# Design review: a minibinder against an Aeromonadales lipoprotein component

The target is the ABC-type transport auxiliary lipoprotein component domain-containing protein from Aeromonadales.

Target sequence: MMTMRRLWAHMPMIGLSVVLALSGCTLLPSSPPVTFYRLPPPALAPSVAPGSAERVDLTLRIIRPETSGLLAGTRIAVVPQDNQLSVYQNVRWVSPLPVLWRDQLIESFQKDGRLRHVGSDADNLRVDVELGGVLRAFQSEYRQGRPLVIIRFDARLIDPYRRTILASRRFDVSEIPQGPEVPAVVAAFGVAHDRLARELLDWLLVTRRP

Starting binder sequence: MTKSEKVKKAIKEWLKENGIDPENVTSKHAKAFRKWLESNPELSSLLSKEQREALAQLLIIADGPGREAGMKALLDA

In silico complex, binder last:
């Protein structure tokens, strides 16, 4: 037998809960919008003038690198201690890191100017050589309470016709951000990438010489 | 109570008092925390300027064991 008293006893509790929930909305954390980052445009200096006849007659395809875990997505990776990989809150790369990496390398090599043609693995055009590899680190790491940007890339130069590895080399660069906040960390990723891209292209051009 | 335990407790209380979800800390929250920490003589005397800055930066890392370990390493150094 459910009495009117049982229904009456629940009505004040429900009403109070609704009022407290509405009052608590101003006290509850809100979800801030996600901020999307691209890498800064390459700032490296050109090695040759645009349209120079001195360009190497080599058609290069840049392949998205192999990645795993957090490095396969849009999260911005950070190592707060030792080997503990975490992410920054409320920020994302504008595209998955393999895509971001590939596109930044293409733009960097185009800005350098020494290669006649640089293309993406998004097409099937014939090329002379492919550049791929494994992106091992693309993260901020805390050292002595300060972030240090680290990029580690195991590059492979590939003959697409013979389907053989022509050469491989590890590239490992670091950059100290100018400030502690995410925009400064992103800027440091840009600087680190510029240095790596130059070293990588230098290596590629030397390696491709007979 | 160790320095690490005292600072971690203060962070937890400050986040709660300001209605900040520990899993949703923004750069604005971290800046506000740093300013609050600077105005707290007991806590600010326990930490160097560099440690206070780094601590605020660690708050914008995702909540979990990694953030805890980073804070512990910072505070135990």
């Amino acid at each position: 037998m459910m009495t009117m008293r049982r229904l009456w006893a629940h009505m004040p509790m429900i009403g109070l809960s609704v009022v407290l929930a509405l009052s608590g909305c101003t006290l509850l954390p809100s979800s801030p919008p996600v901020t999307f980052y691209r890498l800064p445009p390459p700032a490296l200096a050109p090695s040759v003038a645009p349209g120079s006849a001195e360009r190497v007659d080599l058609t290069l395809r840049i392949i998205r690198p192999e990645t795993s875990g957090l490095l396969a997505g849009t999260r911005i990776a950070v190592v707060p201690q030792d080997n503990q990989l975490s992410v920054y809150q409320n920020v994302r790369w504008v595209s998955p890191l393999p895509v971001l990496w590939r596109d930044q390398l293409i733009e960097s090599f185009q800005k350098d100017g020494r290669l006649r043609h640089v293309g993406s693995d998004a097409d099937n055009l014939r090329v002379d050589v492919e550049l791929g590899g494994v992106l091992r680190a693309f993260q901020s790491e805390y050292r002595q309470g300060r972030p240090l940007v680290i990029i580690r890339f195991d590059a492979r130069l590939i003959d697409p016709y013979r389907r053989t590895i022509l050469a491989s080399r590890r590239f490992d660069v670091s950059e100290i951000p100018q400030g502690p906040e995410v925009p400064a960390v992103v800027a440091a990723f840009g600087v680190a990438h510029d240095r790596l891209a130059r070293e990588l292209l230098d290596w590629l051009l030397v390696t491709r010489r007979p | 109570m160790t320095k690490s335990e005292k600072v971690k407790k203060a962070i937890k209380e400050w986040l709660k008092e300001n209605g900040i979800d520990p899993e949703n800390v923004t750069s604005k929250h971290a800046k506000a925390f740093r300013k609050w920490l600077e105005s707290n003589p007991e806590l600010s005397s326990l930490l160097s300027k560099e440690q206070r800055e780094a601590l605020a930066q660690l708050l914008i890392i995702a909540d979990g064991p990694g953030r805890e370990a980073g804070m512990k390493a910072l505070l135990d150094a």

Every structure and binding outcome described here comes from computational prediction, not from measurement.

## 1. E50->D, A54->E and A62->M

The mutant carrying E50->D and A54->E in binder helix 4 and A62->M in the following loop is predicted to show weaker binding than the reference, which is the starting design. Neither has a reliable position on the target, so contacts cannot explain the result, and no single substitution can be blamed. The reference stays.

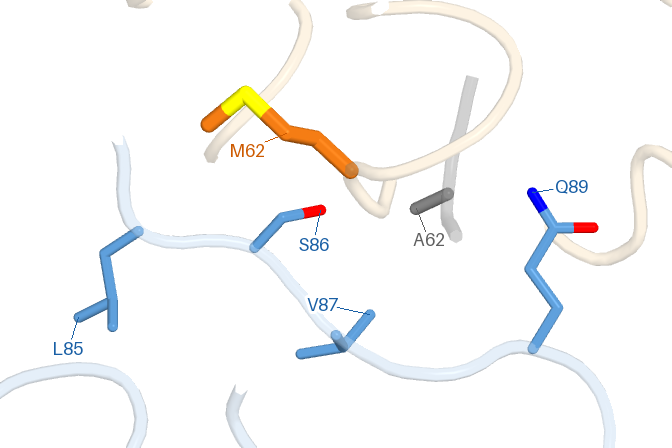
Close-up of A62->M with target L85, S86, V87 and Q89, showing the old side chain in gray, the new one in orange and target residues in blue. Only one of the repeated predictions is pictured each time, with dashes for its possible hydrogen bonds; some don't hold up in repeat predictions, and the text doesn't count them.

## 2. S27->E

According to the prediction, the S27->E mutant binds the target worse than the reference. A small polar side chain in binder helix 2 becomes longer and negatively charged. The binder's placement is uncertain before and after, so no partner can be assigned to the charge. The substitution is not kept.

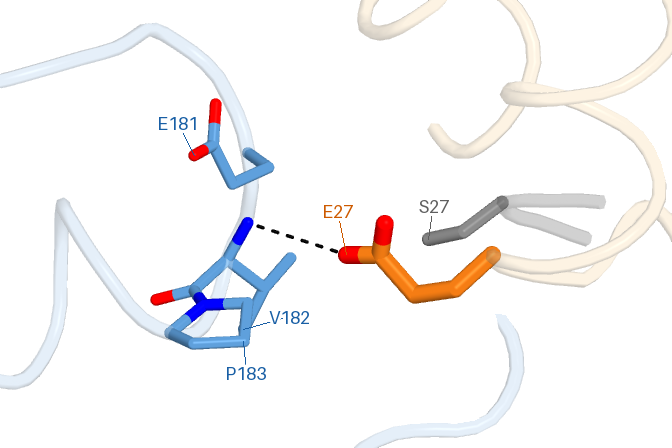
Close-up of S27->E with target E181, V182 and P183.

## 3. G66->I

G66->I is predicted to weaken binding to the target. It puts a bulky, branched side chain where binder helix 5 has none. Local crowding is a possible cause, but neither model docks convincingly enough to show it. The starting design remains the reference.

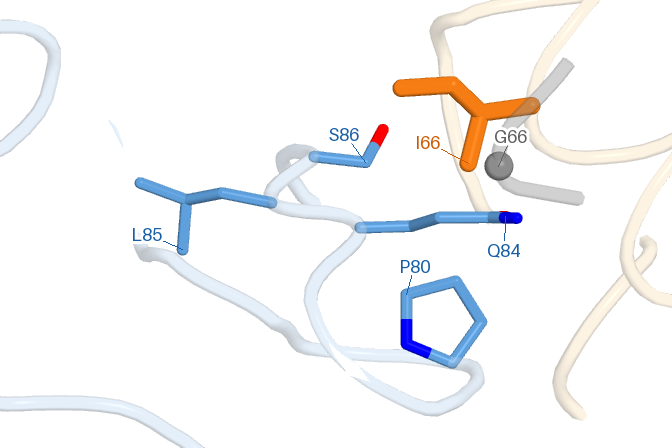
Close-up of G66->I with target P80, Q84, L85 and S86.

## 4. S27->E, A54->I and L59->F

The mutant combining S27->E, A54->I and L59->F is computed to be a worse binder than the reference. It joins the glutamate in binder helix 2 with larger hydrophobic side chains in helix 4. No well-defined interface emerges, the individual effects cannot be separated, and the set is dropped.

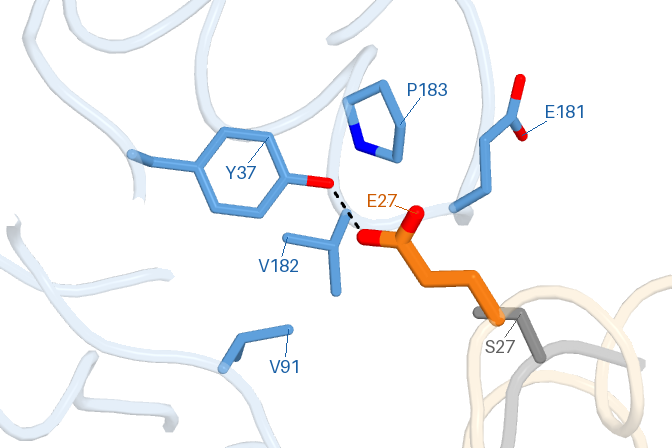
Close-up of S27->E with target Y37, V91, E181, V182 and P183.

## 5. D21->F

With D21->F, the binder is expected to bind less tightly than the reference. The loop before binder helix 2 trades a negative charge for an aromatic ring. Aspartate often stabilizes turns, so its loss may unsettle the loop, but there are no dependable contacts to interpret. The reference is unchanged.

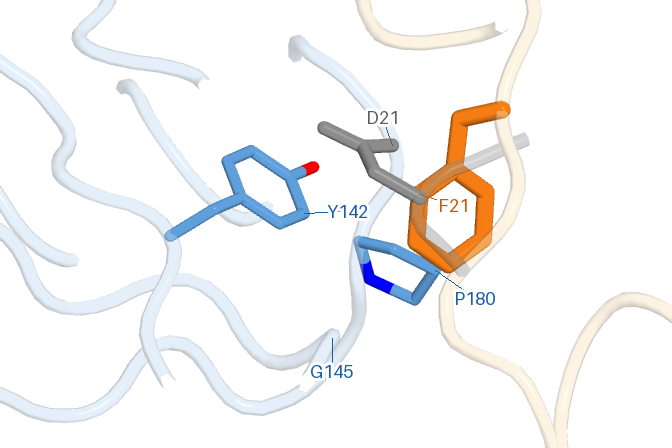
Close-up of D21->F, with the old binder laid onto the new pose and target Y142, G145 and P180 drawn.

## 6. V25->Y, I61->L and A73->N

Together, V25->Y, I61->L and A73->N appear detrimental to predicted binding. They add an aromatic ring to one binder loop, reshape a hydrophobic side chain in another and make a helix 5 position polar. The binding mode is as unresolved as that of the reference, leaving the cause unknown. None is carried forward.

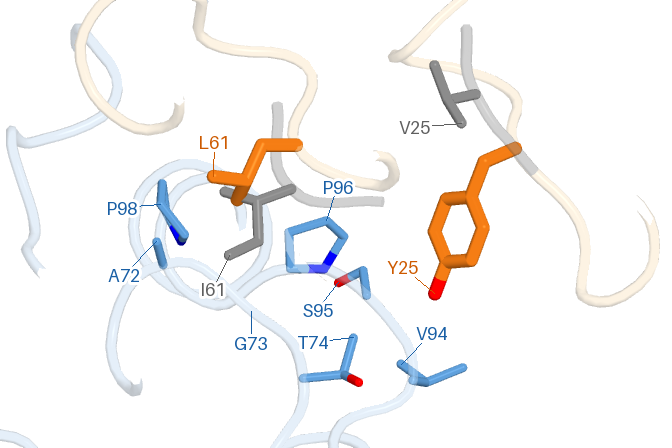
Close-up of I61->L and V25->Y, with the old binder laid onto the new pose and target A72, G73, T74, V94, S95, P96 and P98 drawn.

## 7. A62->N

The A62->N mutant is expected to show weaker binding than the reference and is set aside. The loop after binder helix 4 receives a larger, polar amide in place of a methyl group. This position may prefer a compact side chain, although neither design gives a trustworthy interface against which to check the idea.

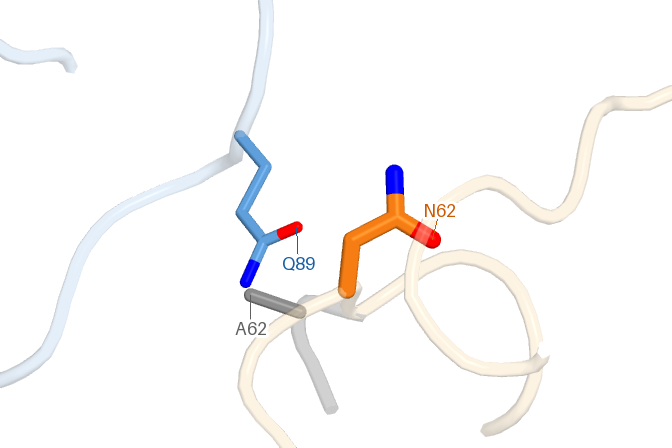
Close-up of A62->N, with the old binder laid onto the new pose and target Q89 drawn.

## 8. L59->F, A73->L and L74->Y

According to the prediction, the mutant with L59->F, A73->L and L74->Y binds worse than the reference. Each substitution enlarges a side chain, the first in binder helix 4 and the others in helix 5. The extra bulk does not settle the binder on a site, and contacts offer no explanation. The reference stays.

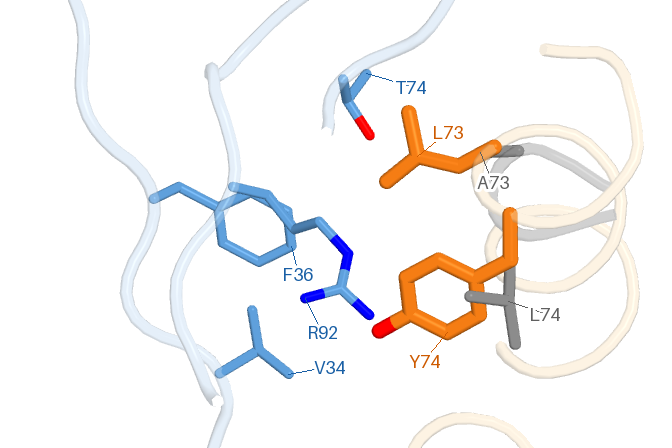
Close-up of L74->Y and A73->L, with the old binder laid onto the new pose and target V34, F36, T74 and R92 drawn.

## 9. I61->L

I61->L on its own weakens modelled binding relative to the reference and is not kept. Leucine preserves the size and hydrophobicity of this binder loop residue but moves its branch point away from the backbone. Shape may therefore matter here, although both complexes are too uncertain to show how.

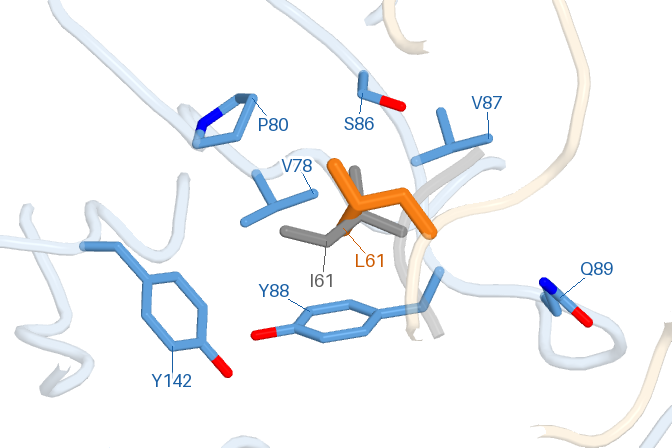
Close-up of I61->L with target V78, P80, Y88, Q89 and Y142.

## 10. S27->E, E53->A and I60->L

The mutant combining S27->E, E53->A and I60->L is predicted to be a better binder than the reference, and it becomes the new reference. The previously ill-defined complex now has a credible arrangement. In binder helix 4, L60 forms a backbone-to-backbone hydrogen bond with target Q89, and A53 grazes target P180. Binder E27, in helix 2, lies just within reach of target E181 and V182.

Leucine suits a helix better than isoleucine and may help present the backbone to target Q89. Removing binder E53 may also ease repulsion near target E181. Neither substitution is tested alone, and S27->E alone is unfavorable in the starting design, so the credit belongs to the combination.

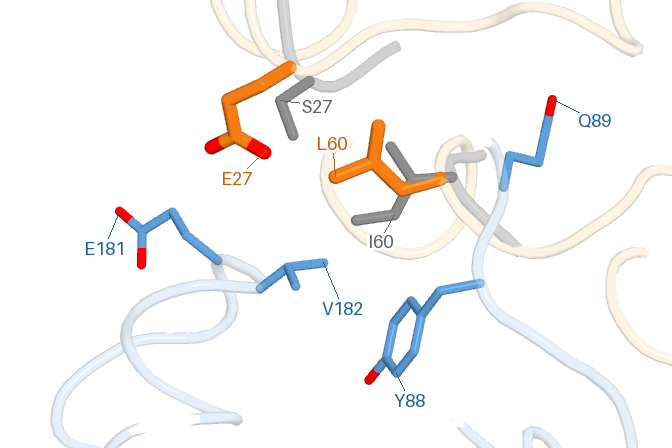
Close-up of I60->L and S27->E with target Y88, Q89, E181 and V182.

## 11. A62->G

With A62->G, the binder is expected to bind far less tightly than the reference. Binder A62 makes a backbone-to-backbone hydrogen bond with target V87, whereas the mutant has no reliable position on the target.

Glycine can form the same bond, so the likely cost is added flexibility in the loop that presents it. With the unfavorable asparagine and methionine mutants, the latter confounded by other substitutions, this suggests a need for a small residue that still restrains the backbone. Alanine stays.

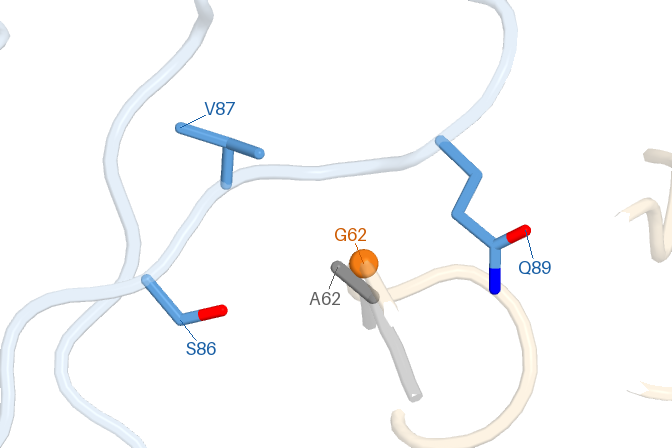
Close-up of A62->G with target S86, V87 and Q89.

## 12. L60->Q

L60->Q appears highly detrimental to predicted binding. In the reference, binder L60 pairs its backbone with that of target Q89; with glutamine, the docking becomes uncertain. Glutamine has the same backbone groups and is comfortable in a helix, so the loss of hydrophobic character at the end of helix 4 is the more plausible cause. The substitution is dropped.

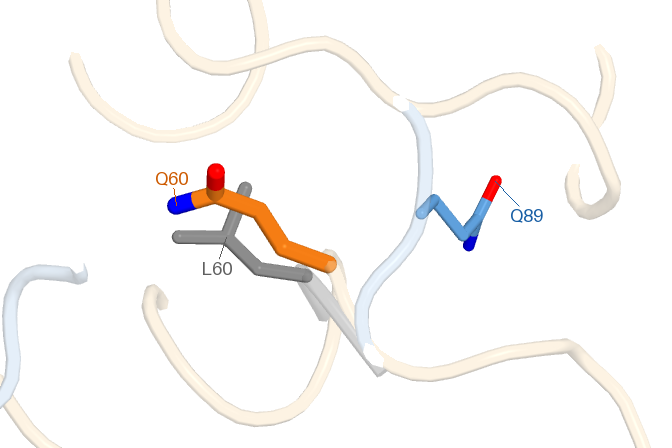
Close-up of L60->Q with target Q89.

## 13. E23->V, N24->V and V25->W

The mutant carrying E23->V, N24->V and V25->W is predicted to show much weaker binding than the reference. In this loop of the reference binder, E23 brushes target Q89, N24 rests against target P32, and both N24 and V25 make backbone hydrogen bonds to target Q89. The mutant loses its defined binding mode.

A run of branched and bulky hydrophobic residues may disfavor the loop shape these bonds require, though the responsible substitution cannot be identified. The reference keeps its loop.

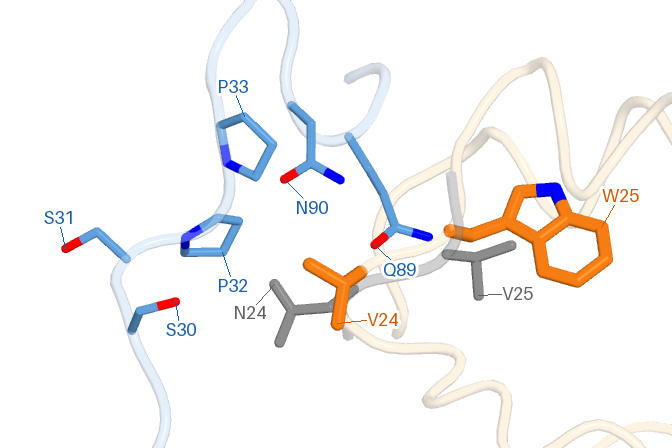
Close-up of N24->V and V25->W with target P32, P33, Q89 and N90.

## 14. L60->M

According to the prediction, the L60->M mutant binds the target far better than the reference, which it replaces. Binder M60 retains leucine's backbone hydrogen bond with target Q89 and adds packing against target V182. Its longer, unbranched side chain presumably reaches this hydrophobic surface more easily.

Contacts also form along binder helix 2. E27 hydrogen-bonds to target Y37 and lies against target V91, while binder R34 forms a salt bridge with target E181. The large gain may thus reflect better seating of the binder as a whole.

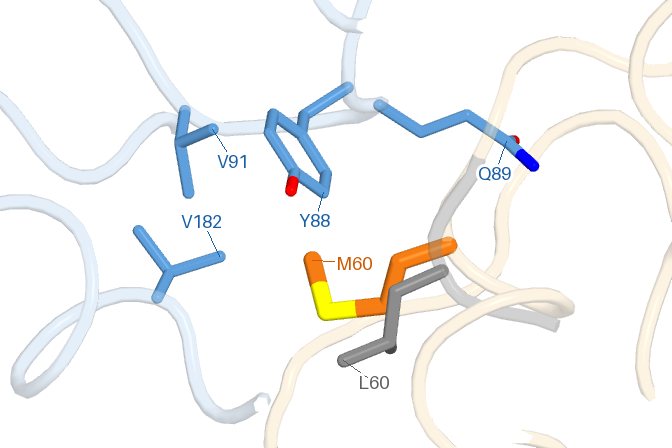
Close-up of L60->M with target Y88, Q89, V91 and V182.

## 15. G70->A

G70->A greatly strengthens predicted binding over the reference and is kept. Glycine at this position in binder helix 5 only skims target P80 and Q81, and alanine has similarly faint contact with target P80 and G145. Local contacts therefore do not explain the gain.

Elsewhere, binder N24 gains a hydrogen bond to target N90, binder L58 meets target G145, and binder I61 settles against target Y142, while binder A53 loses its packing with target P180. Alanine favors helices much more than glycine, so it may steady helix 5 and adjust the fit of nearby segments.

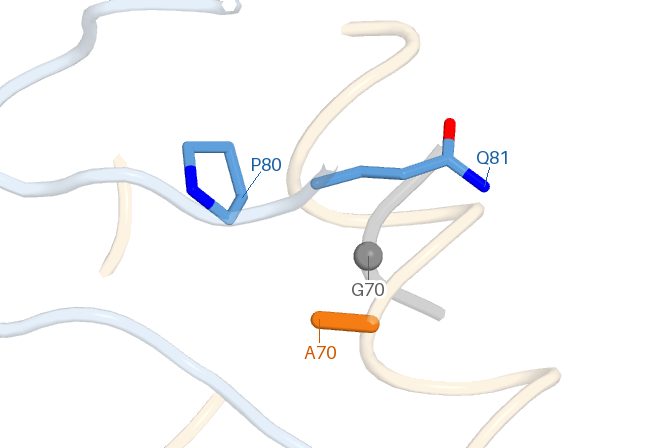
Close-up of G70->A with target P80 and Q81.

## The best design and what the target wants

Mutant 15 is the best design overall. It carries S27->E, E53->A, I60->M and G70->A, has a confidently modelled interface, and is predicted to bind far better than the starting design.

Final binder sequence: MTKSEKVKKAIKEWLKENGIDPENVTEKHAKAFRKWLESNPELSSLLSKEQRAALAQLLMIADGPGREAAMKALLDA

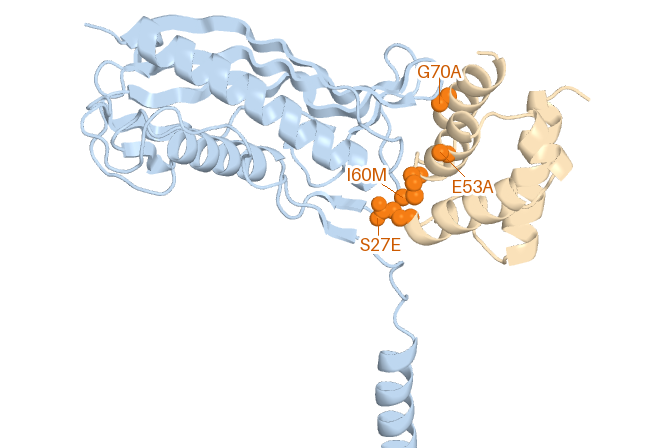
The whole final complex, with the target in pale blue, the binder in pale orange and side chains that differ from the start as orange spheres.

The predictions favor a binder that meets the target loop from V87 to N90 with its backbone. Binder P22, N24, V25, L59, M60 and I61 make backbone hydrogen bonds to target Q89, and binder A62 pairs with target V87. Side chains here probably need to preserve that geometry, with alanine preferred at binder position 62.

Around this core, they favor hydrophobic packing of the right shape. Methionine is the best residue tried at binder position 60, against target V182. Binder I61 fits against target V78, Y88 and Y142, and binder L58 against target Y142 and G145. Alanine is preferred to glycine at binder position 70, in the helix whose A73 and L74 cover target Q144 and G145. Binder helix 2 supplies polar partners, E27 for target Y37 and R34 for target E181, though neither is shown to help independently.

The predictions argue most strongly against glycine at binder position 62, polar glutamine at 60 and a bulky hydrophobic replacement of 23 to 25. The other unfavorable substitutions are tested only in a binder with no settled position, so they are weaker guides to what to avoid.